# Designing a minibinder against a cupin type-2 domain-containing protein

The target is a cupin type-2 domain-containing protein from the Terrabacteria group.

Target sequence: MAQINDVIDNPVTGERLTVLQTAQSSNGKEFAFELYARPHGAVAAEHIHPMQEEIFEVVKGTMRFSINGKQSDALAGEKVSVPPGTRHSWWNESNEELIAHVALRPALDSETFFETLFGLARDGKSNKQGLPNILQVAVLSSAYRNSMQLPLPAPALKILYGLAVFARLLGYRASYPKYSRSNTGQ

Starting binder sequence: RRRRSRRERRRERRRKRRKLIEAFNAFAEILLLIIMARNGDAEEFFKLFGFDDPDEKREAKKAFKNLSKDTLKALRKALRKLIEAAKDFLD

Structure prediction before any mutation:
């Protein structure tokens, strides 16, 4: 389990999360963090939070968004709310660092998802987009389907969920203890 | 006849397992791409699954804009490799 002040970094995407609230500390109400995104191409690929609102508050720099295919920018002091079920991505295209405060409401299992995804990236198990191989993606998509969804058509999601059953038999997991460095929530 | 060491048998099992995993990943990638391409979403597949090079992206898009003989041959080849890897692993 994540703890407040945990640092979860992704050297592939250029993202670093410093945890501000956990499911435990917020009584399930939110997972919140300070996001650092490196200059020149730090990016969160397009995704959906089916059951969560995601709220971004830009502290420094410019955050560029695509929300339902509509591009916009948020500057320091500005807030962006992404309703549940909304396709979105963001990136830092500028030559300065981006800092934002981000909250996912309710928290669900998002902290474990990020620990796992970013841990795989640190271990060299992700492509340049920050996604691991298809079998690992299948397990993550299945386990975290209420908090994180790839923007895939229904038949593709169905295939991933079916592949997840087999992938688990091959040893793929939705979480790995080594990526949960804080043992307090063991 | 020569007895294999415990270490040699474990190494062979790991090698067979890796090959099975690789074959399943290759099959799953091609299957997912075909499903997404038939739904008009081949570009989304390439965005998500790691085609960073503009030239590779352009060539892959041309190859999958309409399903071709080469795409079907690749799927059949991947399926055959998966079946053989599964047989080898289960034996």
């Amino acid at each position: 389990m994540a703890q407040i002040n945990d640092v979860i970094d992704n050297p592939v995407t250029g993202e670093r999360l410093t945890v501000l609230q956990t499911a435990q500390s917020s009584n399930g109400k939110e997972f919140a963090f300070e996001l650092y995104a490196r200059p020149h191409g730090a990016v969160a690929a397009e995704h959906i939070h089916p059951m969560q609102e995601e709220i971004f508050e830009v502290v420094k720099g410019t955050m560029r968004f695509s929300i339902n295919g509509k591009q916009s920018d948020a500057l320091a002091g500005e807030k962006v709310s992404v309703p549940p079920g909304t396709r979105h991505s963001w990136w830092n295209e500028s030559n300065e660092e981006l800092i934002a405060h981000v909250a996912l409401r309710p928290a669900l299992d998002s902290e474990t998802f990020f620990e796992t995804l970013f841990g795989l990236a640190r271990d060299g198990k992700s492509n340049k987009q920050g996604l691991p191989n298809i079998l690992q993606v299948a397990v993550l998509s299945s386990a975290y389907r209420n908090s994180m969804q790839l923007p895939l058509p229904a038949p593709a999601l169905k295939i991933l969920y079916g592949l997840a059953v087999f992938a688990r038999l091959l040893g793929y997991r939705a979480s790995y203890p080594k990526y949960s460095r804080s043992n307090t929530g063991q | 006849r020569r007895r294999r060491s415990r270490r040699e048998r474990r190494r062979e099992r790991r090698r067979k397992r890796r090959k099975l995993i690789e074959a399943f990943n290759a099959f799953a990638e091609i299957l997912l791409l075909i499903i997404m391409a038939r739904n008009g979403d081949a570009e989304e597949f390439f965005k998500l699954f790691g085609f960073d090079d503009p030239d590779e992206k352009r060539e892959a898009k041309k190859a999958f804009k309409n399903l071709s003989k080469d795409t079907l041959k690749a799927l059949r080849k991947a399926l055959r490799k998966l079946i053989e890897a599964a047989k080898d692993f289960l034996d």

All structures and changes in binding described here are computed predictions, and none has been confirmed by measurement.

## Helix 1 and the contacts around it

The first mutant is N25Y+L32W. In the starting binder, which serves as the parent, Asn25 rests against the target's Asn133 and Leu135 and hydrogen-bonds to the backbone of Ile134 and Leu135. Binder Leu32 touches target Ala156. The pair is predicted to weaken affinity, and the parent stays. The mutant cannot be placed with confidence; two bulky rings may be more than this helix face can accommodate.

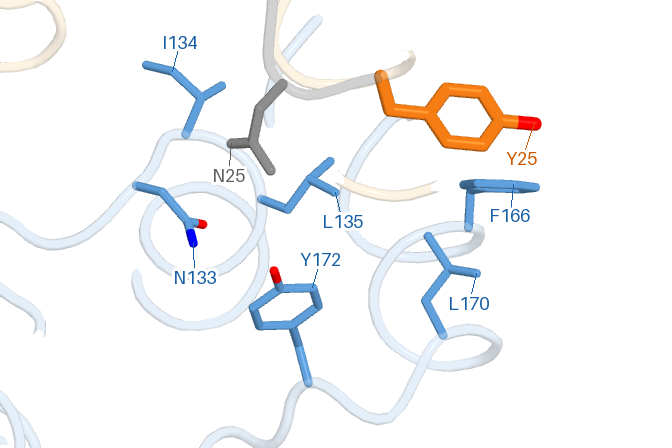
N25Y, overlaid on the parent's pose near target Asn133, Ile134 and Leu135, with the old side chain gray, the new one orange and target residues blue. Dashes in these pictures mark polar contacts in a single prediction; the discussion ignores those that don't recur across predictions.

I35K+N39R+D52E changes binder Ile35, which lies on target Pro155 and Ala156; Asn39, on target Pro153; and Asp52, which touches target Lys128 and hydrogen-bonds to Gln129. If these edits are introduced, the predicted verdict is impairment, so they are dropped. No reliable pose emerges. Charged side chains would be poor partners for proline and alanine, though no edit is tested alone.

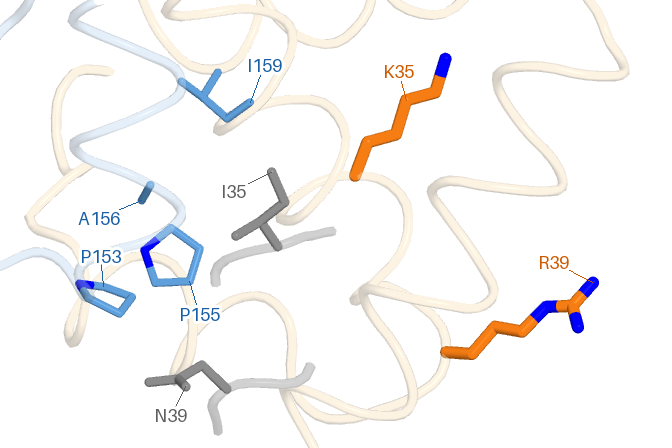
I35K and N39R, overlaid on the parent's pose beside target Pro153, Pro155 and Ala156.

E29L+E44F replaces two binder glutamates. Glu29 touches target Ile134, while Glu44 forms a salt bridge with target Arg87 but also sits near the like-charged Glu46. Modelled binding is diminished, and the parent is kept. The pose is uncertain. Phenylalanine would remove both the repulsion and the salt bridge, possibly a poor trade, but E29L may also contribute.

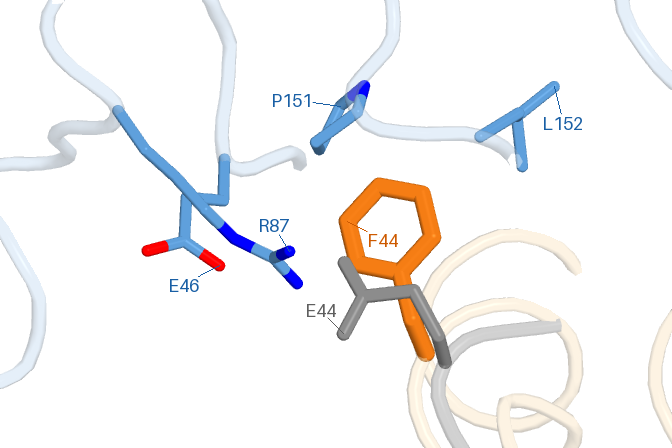
E44F with target Glu46, Arg87, Pro151 and Leu152.

In R17S+I21L+M36L, the binder gives up Arg17, which hydrogen-bonds to the backbone of target Leu170; Ile21, which meets target Leu170 and Tyr172; and Met36, which covers target Leu152 and Pro153. The combination lowers predicted affinity and is discarded. It has no dependable pose. Serine is probably too short for arginine's hydrogen bond, and the leucines may fit differently despite being nonpolar.

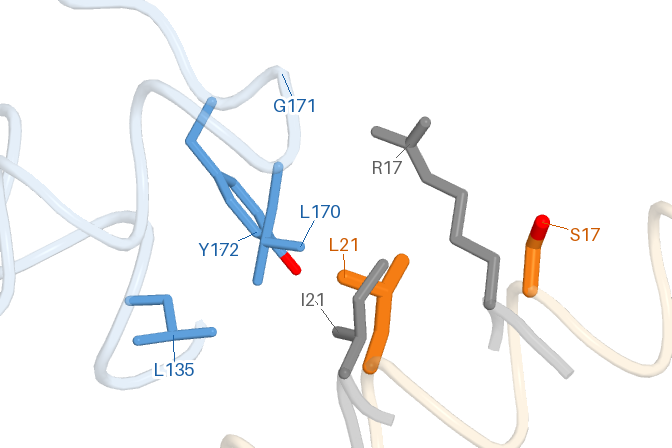
I21L and R17S near target Leu135, Leu170 and Tyr172.

## Mid-helix 1, helix 2 and the following loop

N25Y+D52A alters binder Asn25, with its hydrogen bonds to the target backbone, and Asp52, with its bond to target Gln129. The computed verdict is impairment, leaving the parent in place. Again the placement is unresolved. Neither replacement could readily reproduce those bonds, so the loss might come from either site.

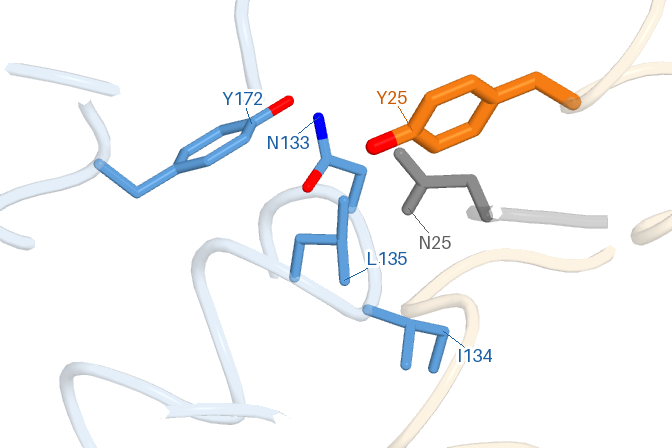
N25Y, overlaid on the parent's pose beside target Asn133, Ile134, Leu135 and Tyr172.

F24L+L48Q edits binder Phe24, which lies against target Leu135 and Phe166, and Leu48, which touches target Leu131. Predicted binding is diminished, and the mutant is set aside. It yields no trustworthy complex. Glutamine brings a polar amide to a nonpolar contact, a plausible cost that this pair cannot separate from the effect of F24L.

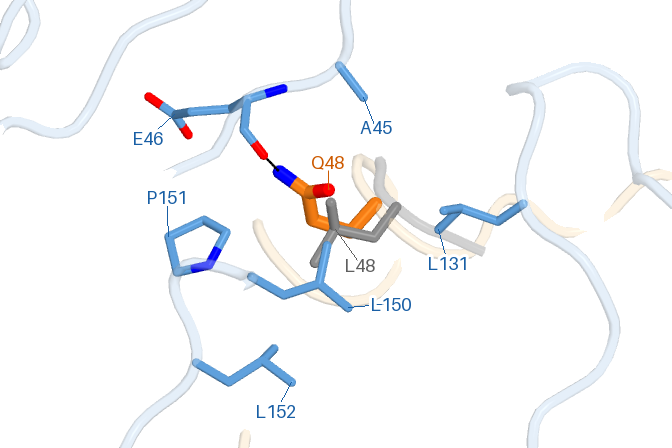
L48Q among target Ala45, Leu131, Leu150 and Leu152.

F24V+D52L changes the same binder ring beside target Leu135 and Phe166, together with Asp52 beside target Lys128 and Gln129. These edits are expected to weaken affinity and are not kept. The pose is again doubtful. Valine has little reach and suits helices poorly, while leucine cannot make aspartate's hydrogen bond; either could matter.

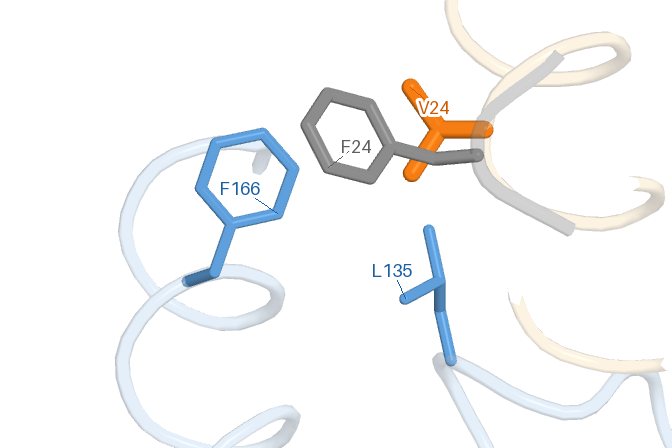
F24V with target Leu135 and Phe166.

## The binder's periphery and the turn between helices 1 and 2

R2K+A26K changes binder Arg2, near the amino terminus, and Ala26 in helix 1, neither in steady contact with the target. With these edits, the predicted verdict is improvement, and the mutant becomes the parent. Neither lysine settles on the target, but binder Asn25 gains a hydrogen bond to target Tyr172. Any benefit seems indirect, and the edited residues' contacts do not explain it.

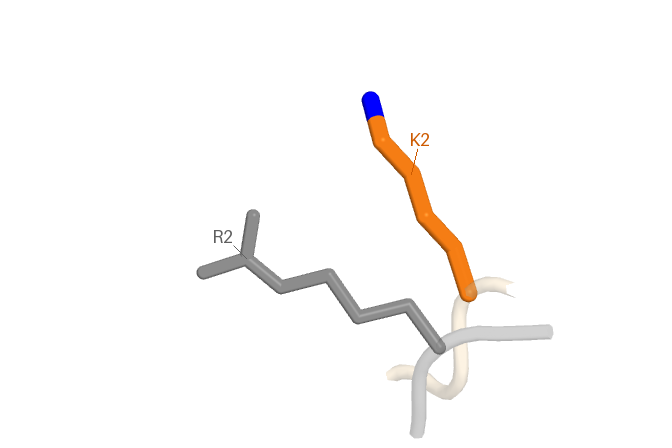
R2K, with no target residue close enough to be drawn.

N39H+F49I replaces binder Asn39, on target Pro153, and Phe49, which in this parent contacts target Leu131, Ile134 and Val137 and makes a backbone hydrogen bond to Asn127. Modelled binding is greatly diminished, so the parent stands. No convincing pose remains. Isoleucine may fail to fill the ring's nonpolar space, although histidine could share the blame.

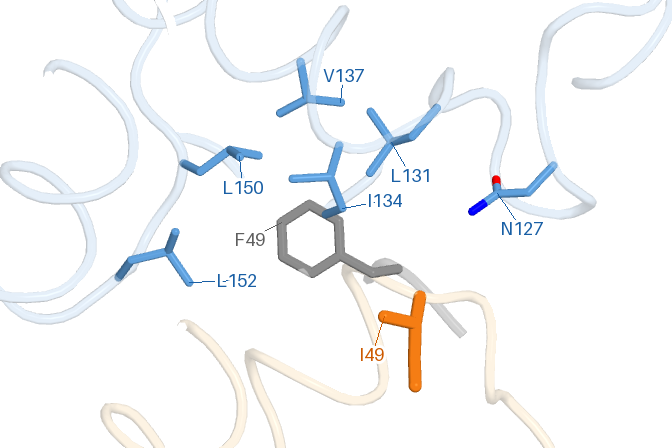
F49I among target Asn127, Leu131, Ile134 and Val137.

In L33G+D41M+A63D, binder Leu33 and Ala63 have no lasting target contact, and Asp41, in the turn, only grazes target Pro153. The set improves predicted affinity and is carried forward. Met41 now sits on that proline, as does binder Met36, and binder Glu44 is no longer close to target Glu46. Gly33 and Asp63 make no steady contact. Methionine should suit a proline ring better than a carboxylate does, but the gain belongs to the edits as a group.

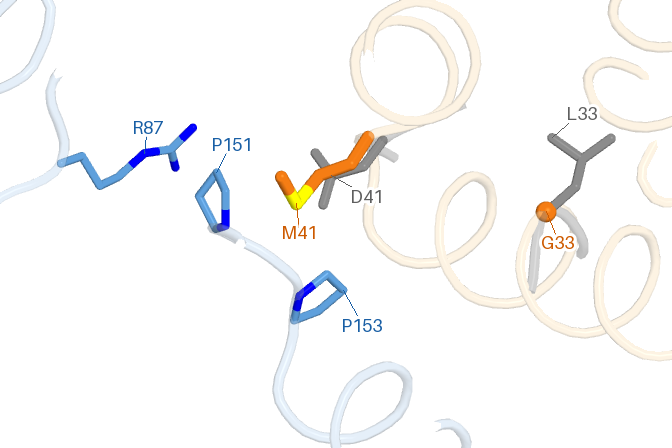
D41M and L33G, with target Arg87, Pro151 and Pro153.

## The nonpolar center

L31K is a single edit to binder Leu31, which rests on target Ile159. If it is introduced, the predicted verdict is severe impairment, and it is rejected. The binder has no credible pose. Here the loss can be assigned to one position, and the likely cause is a charge placed where hydrocarbon surfaces meet.

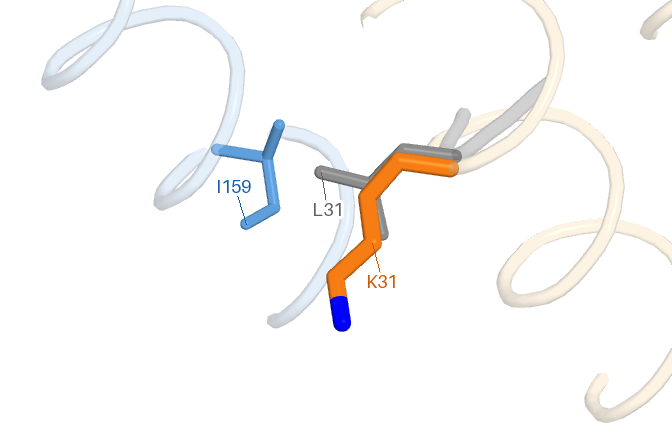
L31K facing target Ile159.

L32A+M41F changes binder Leu32, now touching target Ile134 and Ala156, and Met41, on target Pro153. Computed binding is sharply diminished, and the parent is retained. The complex cannot be modelled confidently. Alanine may leave a cavity, or a rigid phenyl ring may fit less well than flexible methionine.

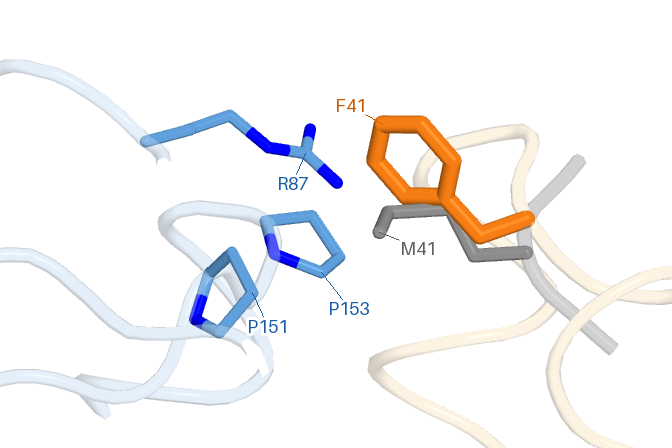
M41F, overlaid on the parent's pose near target Arg87, Pro151 and Pro153.

L31V+L48A+F49L shrinks three binder side chains. Leu31 meets target Ile159; Leu48 touches target Leu131 and makes a backbone hydrogen bond to Asn127; and Phe49 lies on target Ile134 and Val137. Together the edits greatly weaken predicted affinity and are dropped. No pose is dependable. All the replacements are nonpolar, which suggests that size and shape matter as well as hydrophobicity.

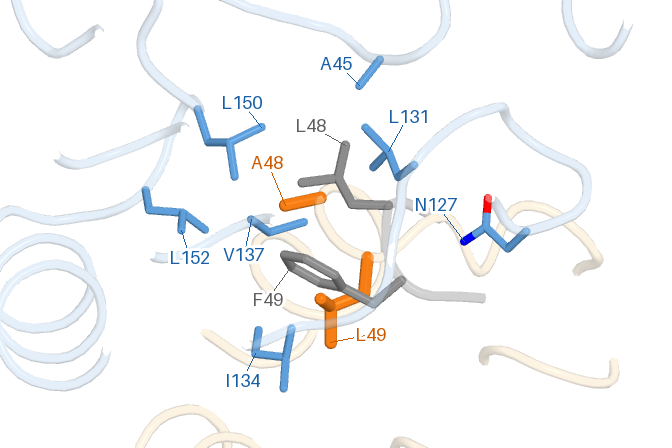
L48A and F49L near target Asn127, Leu131, Ile134 and Val137.

## Helix 1 beside target Leu170 and Leu135

R17N replaces the binder arginine that hydrogen-bonds to the backbone of target Leu170. The modelled verdict is impairment, so Arg17 stays. Asn17 merely brushes that leucine, and the bond is gone. Like serine earlier, asparagine is polar but probably too short to reach.

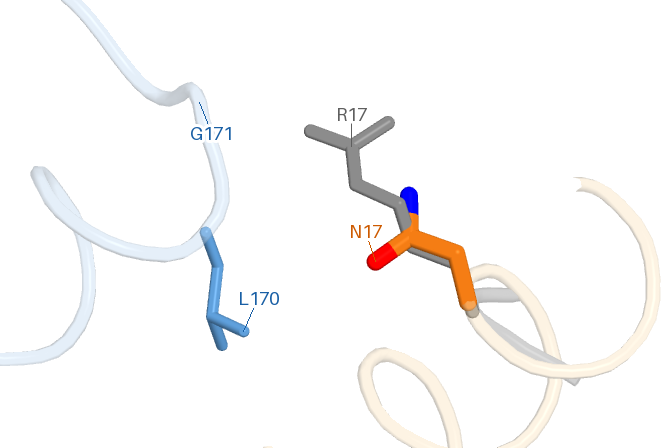
R17N beside target Leu170 and Gly171.

F24L+N25Q changes neighbors on the binder. Phe24 now contacts target Leu135, Leu163, Phe166 and Leu170, while Asn25 touches target Asn133 and Leu135 and hydrogen-bonds to the latter's backbone. Predicted binding is enhanced, making this the new parent. Leu24 keeps only target Leu135 and Leu163. Gln25 hydrogen-bonds to target Asn133 and lies against Ile134 and Leu135, and binder Arg17 now also packs against target Leu170.

A smaller residue beside a longer amide may let the helix seat better, though neither edit is isolated. Since leucine is acceptable at position 24 here, L48Q becomes the likelier culprit in F24L+L48Q, with the caveat that the parents differ.

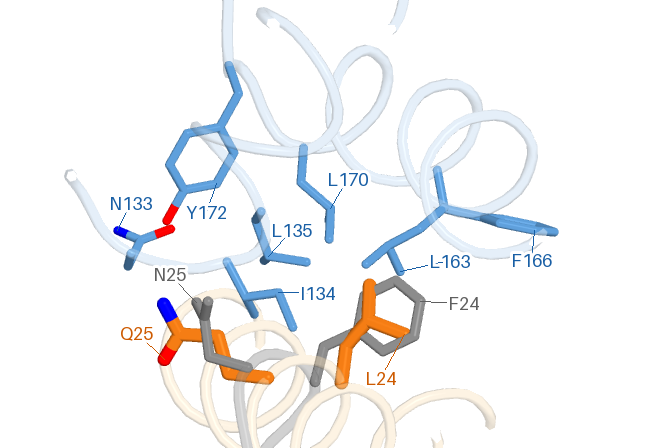
N25Q and F24L among target Asn133, Ile134, Leu135, Leu163 and Phe166.

## The edges of the interface

K47F edits binder Lys47 in helix 2, which makes only glancing contact with target Gln129. The edit is predicted to improve affinity and joins the parent. Phe47 nestles against target Ala44, Ala45, Gln129 and Leu131, probably covering a largely nonpolar patch that lysine left unused.

Other contacts shift too. Binder Ile21, Leu32 and Met41 gain target Leu135, Ile159 and Leu152, respectively. Binder Ala28 and Glu29 leave target Ile134, and binder Leu48 loses its backbone bond to target Asn127.

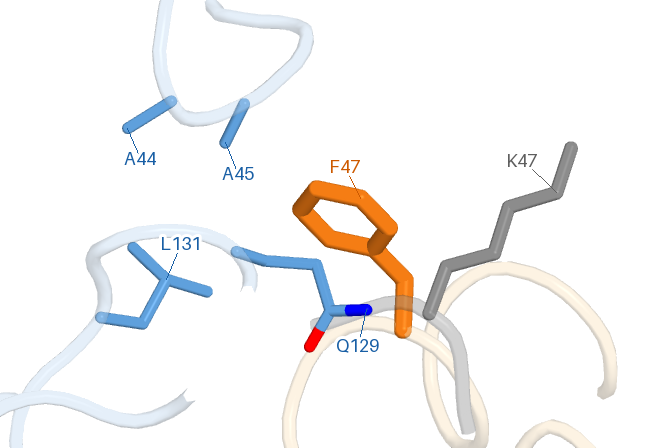
K47F with target Ala44, Ala45, Gln129 and Leu131.

E29L now appears alone, in a parent whose Glu29 has no steady target contact. Its computed verdict is impairment, and glutamate is retained. Leu29 does reach target Ile134, and binder Leu48 regains target Asn127 and Leu131. However, binder Leu32 loses target Ile159 and binder Met41 loses target Leu152. The new contact may draw the binder away from a better fit, which would also be consistent with E29L+E44F.

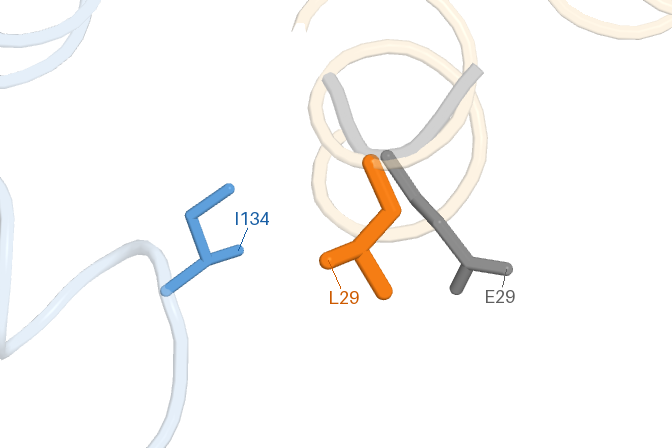
E29L beside target Ile134.

N39A+N66H+K81E changes binder Asn39, on target Pro153, plus Asn66 and Lys81, which lie in helices 3 and 4 without steady target contact. Predicted binding is diminished, so the parent stays. Ala39 still touches the proline, and the other new residues remain off the interface. Binder Ala28 and Glu29 return to target Ile134 and binder Leu48 to target Asn127, while binder Ile21 and Met41 lose target Leu135 and Leu152. This shift may be costly, but the contacts do not reveal which edit causes it.

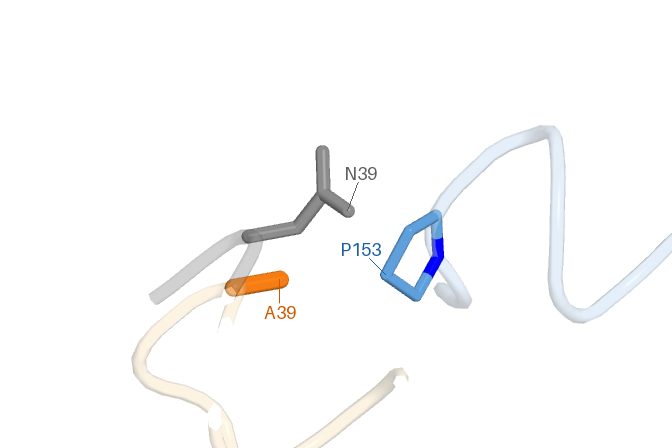
N39A beside target Pro153.

## What this target wants from a binder

The best design is the K47F mutant, which carries R2K+F24L+N25Q+A26K+L33G+D41M+K47F+A63D relative to the start. Its interface is modelled confidently, and its predicted binding is far better than the starting binder's.

Final binder sequence: RKRRSRRERRRERRRKRRKLIEALQKFAEILLGIIMARNGMAEEFFFLFGFDDPDEKREAKKDFKNLSKDTLKALRKALRKLIEAAKDFLD

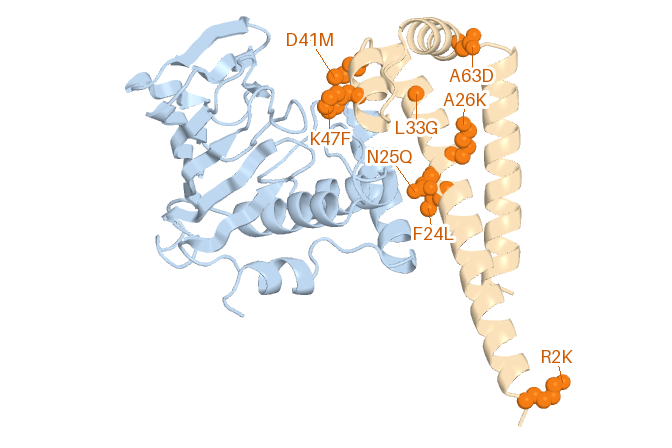
The whole final complex, with the target pale blue, the binder pale orange and side chains that differ from the start as orange spheres.

The predictions favor a nonpolar stripe along binder helix 1. Leu20, Ile21, Leu24, Ala28, Leu31, Leu32 and Ile35 cover the target's Ile134, Leu135, Pro155, Ala156, Ile159, Leu163 and Leu170. Binder Met36, Asn39 and Met41 extend the contact over target Leu152 and Pro153. On helix 2, the models favor an aromatic ring at position 47 against target Ala44, Ala45 and Leu131, with full-sized Leu48 and Phe49 by target Ile134.

Around this center, they favor polar residues that can reach their partners: binder Arg17 for the backbone of target Leu170, and Gln25, paired with Leu24, beside target Ile134 and Leu135. Binder Glu44 and Asp52 end up in salt bridges with target Arg87 and Lys128, although neither was tested alone.

Single edits argue most directly against lysine at binder position 31, a short side chain at 17 and leucine at 29. Combined edits suggest, less firmly, avoiding bulky rings at 25 and 32, positive charges at 35 and 39, and smaller side chains at 32, 48 and 49. Overall, the predictions favor added nonpolar contact where it fills an unused patch and leaves the rest of the binder well seated.